Scientist: The target is a Paenibacillus response regulator receiver protein: MEKQQDTILISAPTKAGEAFIRQLLLREIPFAVLANNPAEGERASRLGCKDVIMIDTRDEQTWVLPERPIGKVFLFENSLNLCCRYLRICRTWTSASIYVITNSGNPRLIYRGLGADVVLHTNHDRVDFLIAALLD

The starting antibody Fv is: VH: EVQLVQSGAEVKKPGSSVKVSCKASGGSSNDLFISWVRQAPGQGLEWMGVILSQFDFTNYAQKFQGRVTITADESTSTAYMELSSLRSEDTAVYYCARGYVSDPSGTFDYWGQGTLVTVSS VL: NFMLTQPHSVSESPGKTVTISCTRSSGSIRSTGVQWYQQRPGSAPTTVIYENNKRASGVPDRFSGSIDSSSNSASLTISGLKTEDEADYYCQSVQAVGLITVFGGGTKLTVL

Here is the predicted structure of the unmutated complex.
């Protein structure tokens, strides 16, 4: 009997997020991408992503639980408001760890409050260290 | 300059409910990040709960879970706190206080003037 | 969940220095910022110190805040005490998960 793997979920509106997606594609690790609008969805497809989940973070009727188990979530923060809305949505989809990756200089208490397990501050696009988080 | 203006004092009977309002003015946003804090006579500050209206987020102190409801009306920049099944121990001054969503400290930078609720039979 | 413990009261003479402690019961005092509020009788609280050691606007520099990891505590220090400093003082911090606010029990400062 083969084990079923929970789906890794990524929001990647940043260069660091794109770098992370490229690492997963290179390693043939399956994942899905959140897209907040059609332009983000098309960008994900151009990167080579095959599995795109479309939601409108301002329309709760679109926050339908995916038909598959959701595992770890990686949110590459581009804006405070979008990241917080993704946190509210994704926390209802999974009990697994949610990571927020931000290049903001200030810590964000709100991300932890809304359900992030880890908030990582970085000023570069290197993401190899996040691959270890997938193995936990 | 931000101001938080609360509704006036109330006298209530045991078993009834009270709803206190907190209108925010002078800010640049209709989004509300409001906590409710009460203080019984001669006692300390007691946090009751929080609302982040922008994110439809509420949370309550365990002691008040089931009796308190915090809501907001963004169109009027007003938060509300409703406390039900009142008892004499609920006699207190009720404050609203504003936090910032982007503030890493969780500081309350503005406080309402307070609303005295007296529960007596 | 954690508690913040303060002394019930402290007193000191004008011109002297007083320190009010705030001890956290579990988890690190450094995990989130510590705030201090002043409350005079009949008034709403006002912020004195935020983010451990930053003074709120208009607060005199004789007010200072600090953190001590070894005792897992925060302190409010008031030097050059004035009679107008007589008030209740509360420390406050946050449990990040759930955005739960925790107040200390309060300290009555008497200036004799």
């Amino acid at each position: 009997m083969e084990k079923q793997q929970d789906t890794i979920l990524i929001s990647a509106p940043t260069k660091a997020g794109e770098a992370f997606i490229r690492q997963l594609l290179l390693r043939e690790i399956p994942f899905a991408v959140l897209a907040n609008n059609p332009a983000e969805g098309e960008r994900a497809s151009r990167l080579g992503c095959k599995d795109v989940i479309m939601i409108d973070t301002r329309d709760e009727q679109t926050w339908v639980l995916p038909e598959r188990p959701i595992g770890k979530v990686f949110l590459f923060e581009n804006s405070l408001n979008l990241c917080c809305r993704y946190l509210r949505i994704c926390r209802t989809w999974t009990s697994a760890s949610i990571y927020v990756i931000t290049n903001s200089g200030n810590p964000r208490l709100i991300y932890r409050g809304l359900g992030a397990d880890v908030v990582l501050h970085t000023n570069h696009d290197r993401v190899d260290f996040l691959i270890a988080a997938l193995l936990d | 300059e931000v101001q938080l203006v609360q509704s006036g004092a109330e006298v209530k009977k045991p078993g009834s409910s009270v709803k206190v309002s907190c209108k925010a003015s002078g800010g640049s946003s209709n989004d509300l990040f409001i906590s409710w804090v009460r203080q019984a006579p001669g006692q300390g500050l007691e946090w009751m709960g929080v609302i982040l209206s922008q994110f439809d987020f509420t949370n309550y102190a365990q002691k008040f879970q089931g009796r308190v409801t915090i809501t907001a009306d963004e169109s009027t920049s007003t938060a509300y706190m409703e406390l039900s099944s009142l008892r004499s121990e609920d006699t207190a001054v009720y404050y609203c206080a504003r936090g910032y969503v982007s503030d890493p400290s969780g500081t309350f930078d503005y406080w309402g003037q307070g609303t005295l609720v007296t529960v007596s039979s | 969940n954690f508690m913040l413990t303060q002394p019930h009261s402290v007193s000191e003479s004008p011109g002297k220095t007083v320190t009010i402690s705030c001890t956290r019961s579990s988890g690190s005092i450094r995990s989130t910022g510590v705030q201090w509020y002043q409350q005079r009788p009949g008034s709403a609280p006002t912020t004195v110190i935020y983010e451990n050691n930053k003074r709120a606007s208009g607060v005199p520099d004789r007010f200072s805040g600090s953190i001590d990891s070894s005792s897992n505590s925060a302190s409010l220090t008031i030097s050059g005490l004035k009679t107008e400093d007589e008030a209740d003082y509360y420390c406050q911090s946050v449990q990040a998960v759930g955005l739960i606010t925790v107040f200390g029990g309060g300290t009555k400062l008497t200036v004799l």

Where do they meet?

Colleague: Mostly on the target's helices. I'll mark antibody residues HC or LC for heavy or light chain, numbered sequentially along each; unmarked residues are the target's. In CDR-H2, HC Phe55 lies against Asn81, Cys84 and Arg85, and HC Gln54 hydrogen-bonds to Asn81. CDR-H3 meets Leu80, Pro107 and Ile110, while CDR-L3 covers Leu109, Ile110 and Gly113. All structures and binding effects here are computed estimates, presumably reasonable but not measured.

Scientist: Call the best design at each point the parent. Does HC Leu52 to Ala with LC Ala96 to Met damage its interface?

Colleague: Yes, predicted binding suffers badly. In the parent, HC Leu52 rests on Ile110, and LC Ala96 shares a backbone hydrogen bond with Gly113. The variant cannot be placed reliably, so lost hydrophobic cover is only a possible cause.

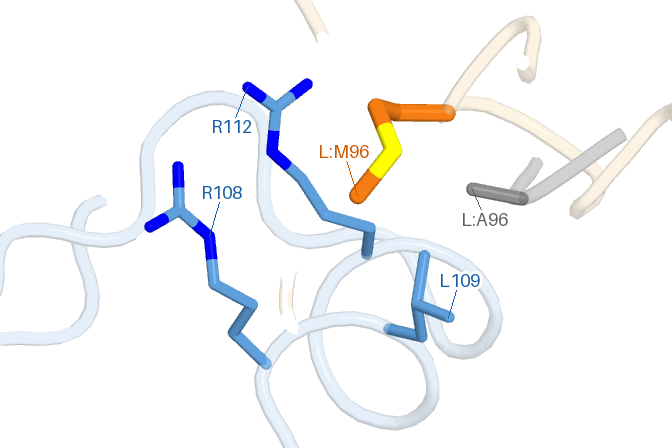
LC Ala96 to Met is shown near Leu109 and Arg112, with the old side chain gray, the new one orange and target residues blue. Only one of the repeated predictions is pictured each time, with dashes for its possible hydrogen bonds; the text follows the consensus of the predictions, so the two can differ.

Scientist: I only have budget for improvements. Does HC Ser102 to Tyr with LC Ala96 to Tyr and LC Val97 to Thr qualify?

Colleague: It doesn't; predicted binding goes down. HC Ser102 originally grazes Leu80 and Arg108, and LC Val97 grazes Arg112 and Gly113. Two new rings may crowd the interface, but the modelled arrangement is too uncertain to tell.

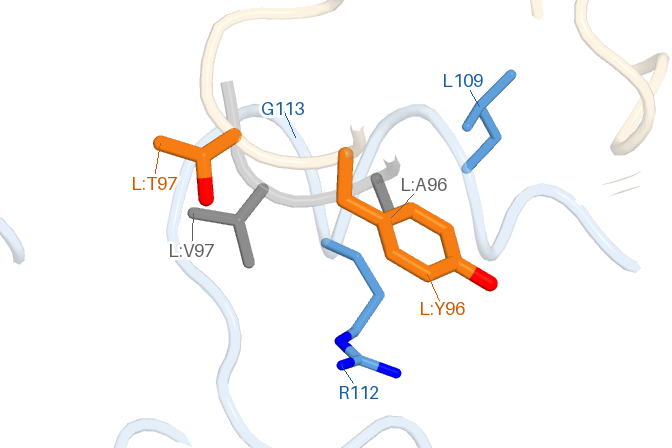
LC Ala96 to Tyr and LC Val97 to Thr appear with Leu109, Arg112 and Gly113.

Scientist: Should I prioritize HC Ser102 to Trp with LC Gly98 to Ala?

Colleague: No, expected binding falls. Both edits enlarge small residues at the target's surface, where LC Gly98 brushes Gly113. Space or backbone flexibility could matter, though no dependable structure emerges to show it.

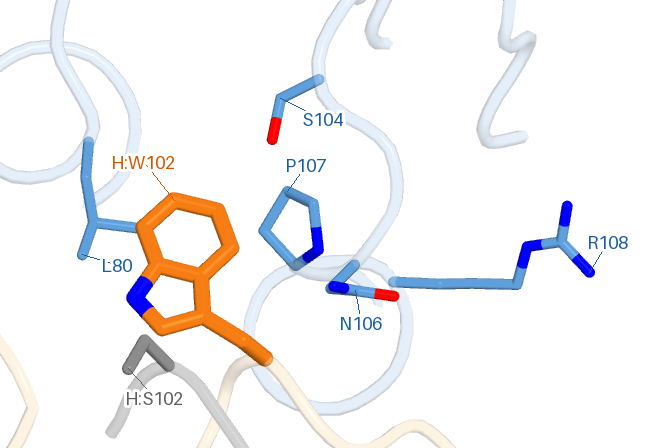
HC Ser102 to Trp is drawn with Leu80, Pro107 and Arg108.

Scientist: Is HC Asp56 to Met with LC Ala96 to Leu and LC Val97 to Trp deleterious?

Colleague: Yes, it is predicted to be. HC Asp56 sits near the similarly charged Glu60 and makes a backbone hydrogen bond to Arg88. Any relief of repulsion may be outweighed by bulk in CDR-L3, but the new contacts are unresolved.

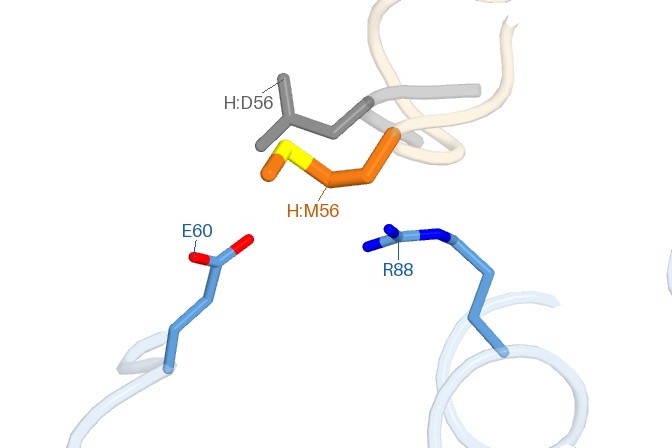
HC Asp56 to Met appears near Glu60 and Arg88, with the variant overlaid on the parent's pose.

Scientist: Does HC Pro104 to Asp with LC Val97 to Glu harm the interface?

Colleague: No, modelled binding benefits, and this becomes the parent. The proline lay against Pro107. HC Asp104 keeps that contact, forms a salt bridge with Arg108, and hydrogen-bonds to the backbone of Arg108 and Leu109, which proline's ring cannot do. LC Ser31 gains a backbone hydrogen bond to Arg112, while HC Val101 leaves Leu80 and Ile110. Since LC Glu97 makes no lasting contact, the aspartate is the likelier contributor, though neither edit is isolated.

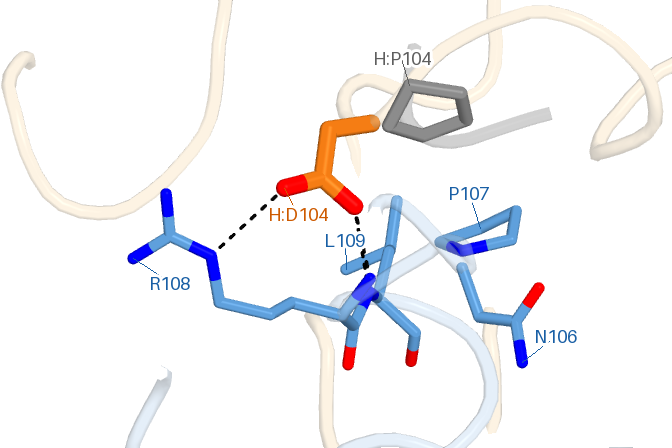
HC Pro104 to Asp is shown with Pro107, Arg108 and Leu109.

Scientist: Does HC Asp103 to Tyr earn a place in my budget?

Colleague: It doesn't; predicted binding is about flat, so the parent stays. A faint contact with Pro107 gives way to faint ones with Arg108 and Leu109, suggesting the ring finds little to grip. HC Asp56 gains a salt bridge with Arg88, without evident net benefit.

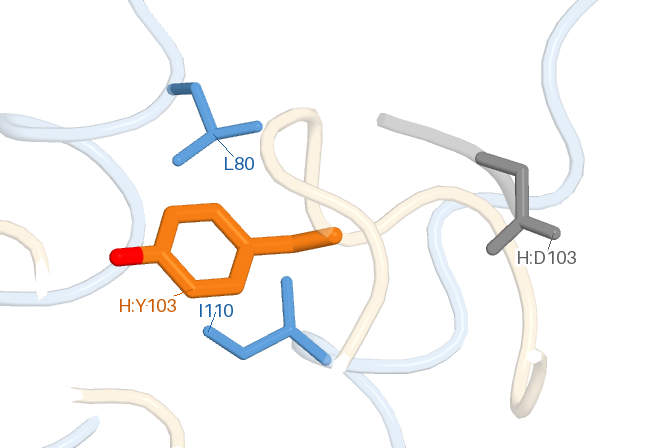
HC Asp103 to Tyr appears with Leu80 and Ile110, with the parent overlaid on the variant's pose.

Scientist: Should I favor HC Phe55 to Leu with HC Phe57 to Glu and HC Tyr100 to Arg?

Colleague: No, computed binding falls sharply. In the parent, HC Phe55 covers Asn81 and Cys84, HC Phe57 covers Leu114, and HC Tyr100 covers Leu109 and Ile110. The variant has no trustworthy placement. Removing three rings and adding two charges plausibly suits this largely nonpolar surface poorly.

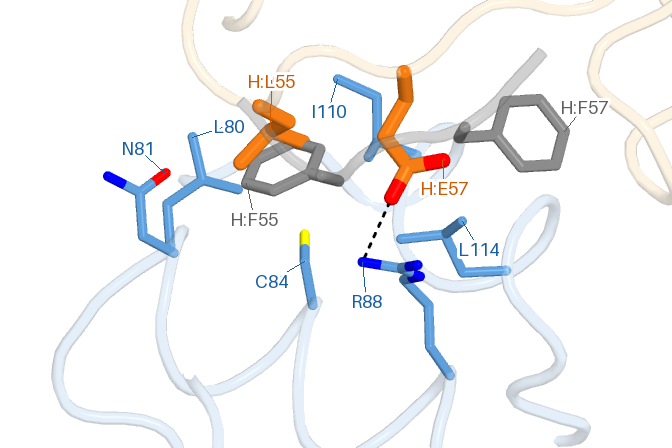
HC Phe55 to Leu and HC Phe57 to Glu are drawn with Asn81, Cys84 and Leu114.

Scientist: Is HC Tyr100 to Leu with HC Asp104 to Leu and LC Thr32 to Ala detrimental?

Colleague: Yes, severely so in the prediction, which settles on no clear binding geometry. Leucine cannot reproduce the polar bonds of HC Asp104, and may cover Leu109 and Ile110 less well than tyrosine. LC Thr32 only skims Leu109 and Arg112, but its share is unknown.

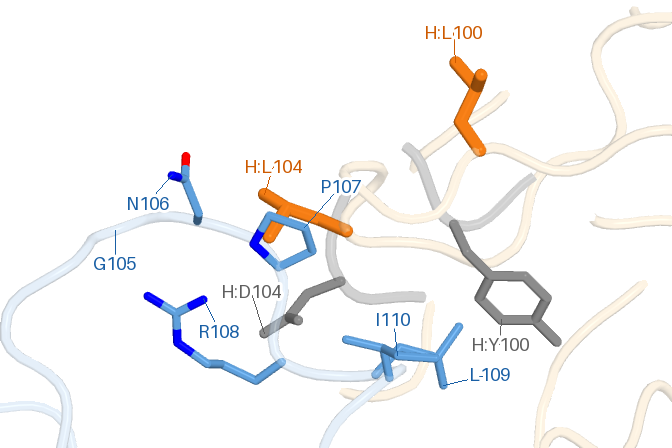
HC Asp104 to Leu and HC Tyr100 to Leu appear with Arg108, Leu109 and Ile110.

Scientist: Does HC Phe55 to Glu alone damage the interface?

Colleague: Yes, predicted binding suffers. Glutamate keeps the Cys84 contact and the backbone bond to Arg88 but loses Asn81, and HC Asp104 loses its salt bridge. Although HC Val101 regains Ile110, the result suggests this spot prefers a ring to an acid.

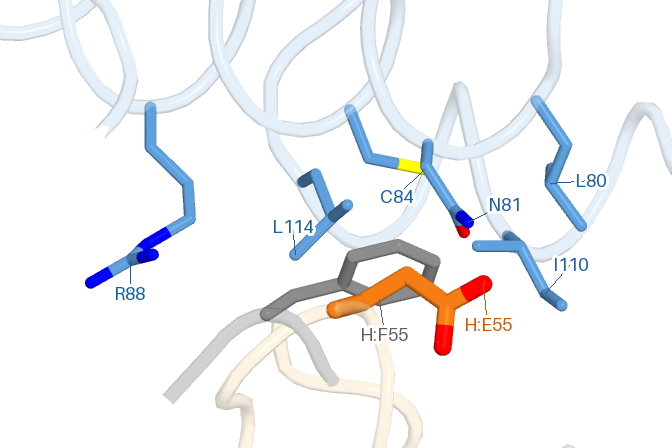
HC Phe55 to Glu is shown with Asn81, Cys84 and Arg88.

Scientist: Does LC Ala96 to Met with LC Gly98 to Gln qualify for my budget?

Colleague: No, expected binding drops. Methionine adds Leu109 to alanine's Arg112 contact, and HC Phe55 reaches Leu114, while glutamine, like glycine, merely brushes Gly113. LC Ser31 loses its backbone bond to Arg112, which may outweigh the extra packing.

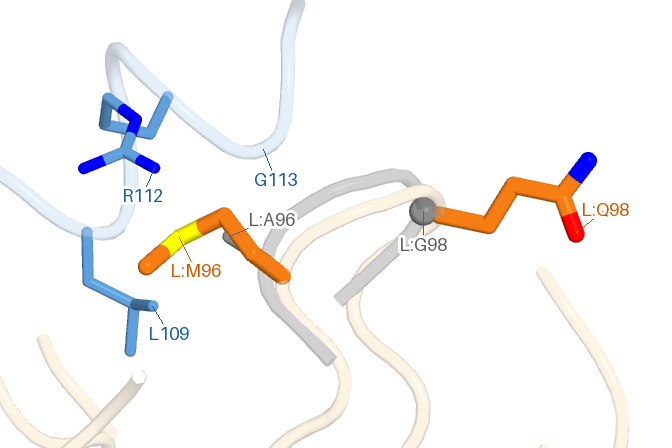
LC Ala96 to Met and LC Gly98 to Gln appear with Leu109, Arg112 and Gly113.

Scientist: Should HC Gly106 to Val be a priority?

Colleague: Yes, predicted binding rises greatly, making this the parent. Either residue only grazes Leu109, so direct contact doesn't explain it. Elsewhere, HC Phe55 gains Ile110 and Leu114, HC Val101 gains Leu109, and HC Asp56 no longer sits close to Glu60, though HC Asp104 stops packing against Pro107 and Arg108. Valine restricts the backbone more than glycine, so it may steady CDR-H3 and reseat the antibody.

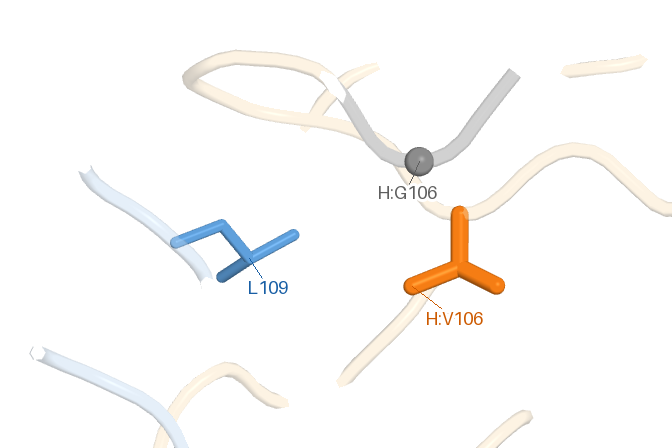
HC Gly106 to Val is drawn beside Leu109.

Scientist: Is HC Leu52 to Glu with HC Asp103 to Asn deleterious?

Colleague: Yes, the predicted loss is large. Asparagine preserves aspartate's packing on Arg108 and its bond to that residue's backbone. Glutamate loses leucine's light contact with Ile110 and Leu114, and HC Gln54 loses its bond to Asn81. I suspect the charge beside that hydrophobic patch, though the edits aren't separated.

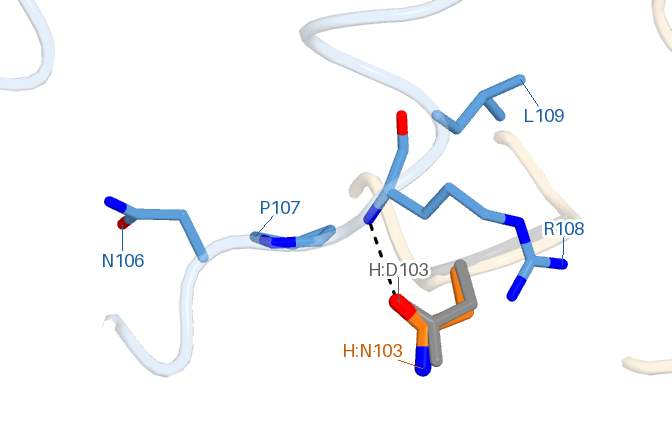
HC Asp103 to Asn is shown with Pro107, Arg108 and Leu109.

Scientist: Would HC Asp56 to Gly with HC Asp103 to Glu and LC Ala96 to Ile hurt the interface?

Colleague: No, modelled binding roughly holds, and the parent stays. Glycine keeps the backbone bond to Arg88 but gives up this parent's salt bridge with Arg85. HC Glu103 adds a bridge with Arg108, LC Ile96 adds contact with Leu109, and HC Phe57 meets Arg88. Gains and losses may cancel.

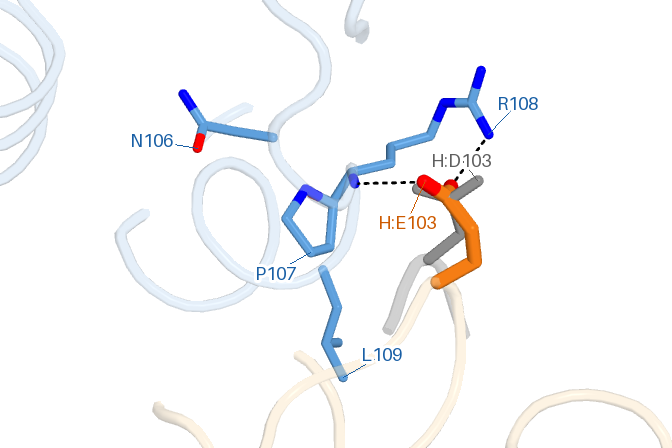
HC Asp103 to Glu appears with Pro107, Arg108 and Leu109.

Scientist: Is HC Asp56 to Ile with HC Ser105 to Thr and LC Leu99 to Phe worth my budget?

Colleague: It is; predicted binding goes up, and all three edits are kept. HC Ile56 trades the Arg85 salt bridge for packing against Arg58, Glu60 and Trp63. LC Phe99 covers Ile110, Gly113 and Leu114, where leucine met Leu109 and Gly113. HC Thr105, like serine, just skims Leu109. Elsewhere, LC Glu97 reaches Gly115, and HC Phe55 loses its backbone bond to Arg88. Broader nonpolar packing probably helps, but no single edit can take the credit.

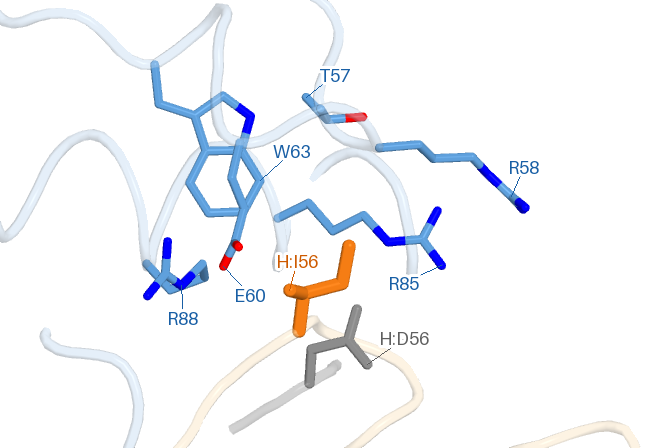
HC Asp56 to Ile is drawn with Arg58, Glu60, Trp63 and Arg88.

Scientist: Which design is best overall?

Colleague: That last variant, predicted to bind far better than the start: VH: EVQLVQSGAEVKKPGSSVKVSCKASGGSSNDLFISWVRQAPGQGLEWMGVILSQFIFTNYAQKFQGRVTITADESTSTAYMELSSLRSEDTAVYYCARGYVSDDTVTFDYWGQGTLVTVSS VL: NFMLTQPHSVSESPGKTVTISCTRSSGSIRSTGVQWYQQRPGSAPTTVIYENNKRASGVPDRFSGSIDSSSNSASLTISGLKTEDEADYYCQSVQAEGFITVFGGGTKLTVL

It carries HC Asp56 to Ile, HC Pro104 to Asp, HC Ser105 to Thr, HC Gly106 to Val, LC Val97 to Glu and LC Leu99 to Phe, and its interface is modelled with confidence.

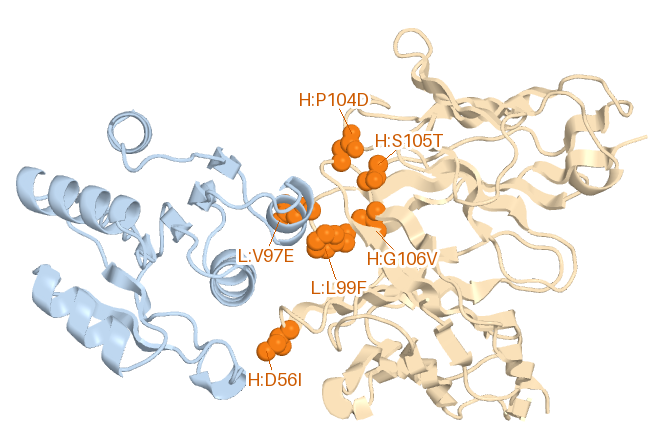
The final complex shows the target pale blue, the binder pale orange and side chains that differ from the start as orange spheres.

Scientist: So what does this target want from a binder?

Colleague: The predictions favor hydrophobic cover over Leu109, Ile110 and Leu114, supplied by HC Phe55, HC Phe57, HC Val101 and LC Phe99, with HC Ile56 reaching Trp63. Hydrogen bonds surround that patch: HC Gln54 to Asn81, HC Asp103 to the backbone of Arg108 and Leu109, and backbone bonds from HC Ile56 to Arg88 and LC Gly98 to Gly113. HC Val106 has the clearest individual support, apparently acting indirectly. HC Asp104 also looks favorable, though it is not among the main final contacts.

They disfavor an acid in place of HC Phe55. Less certainly, because those edits come in combinations, they argue against charges replacing HC Leu52, HC Phe57 or HC Tyr100, large rings replacing HC Ser102, and enlarging LC Gly98.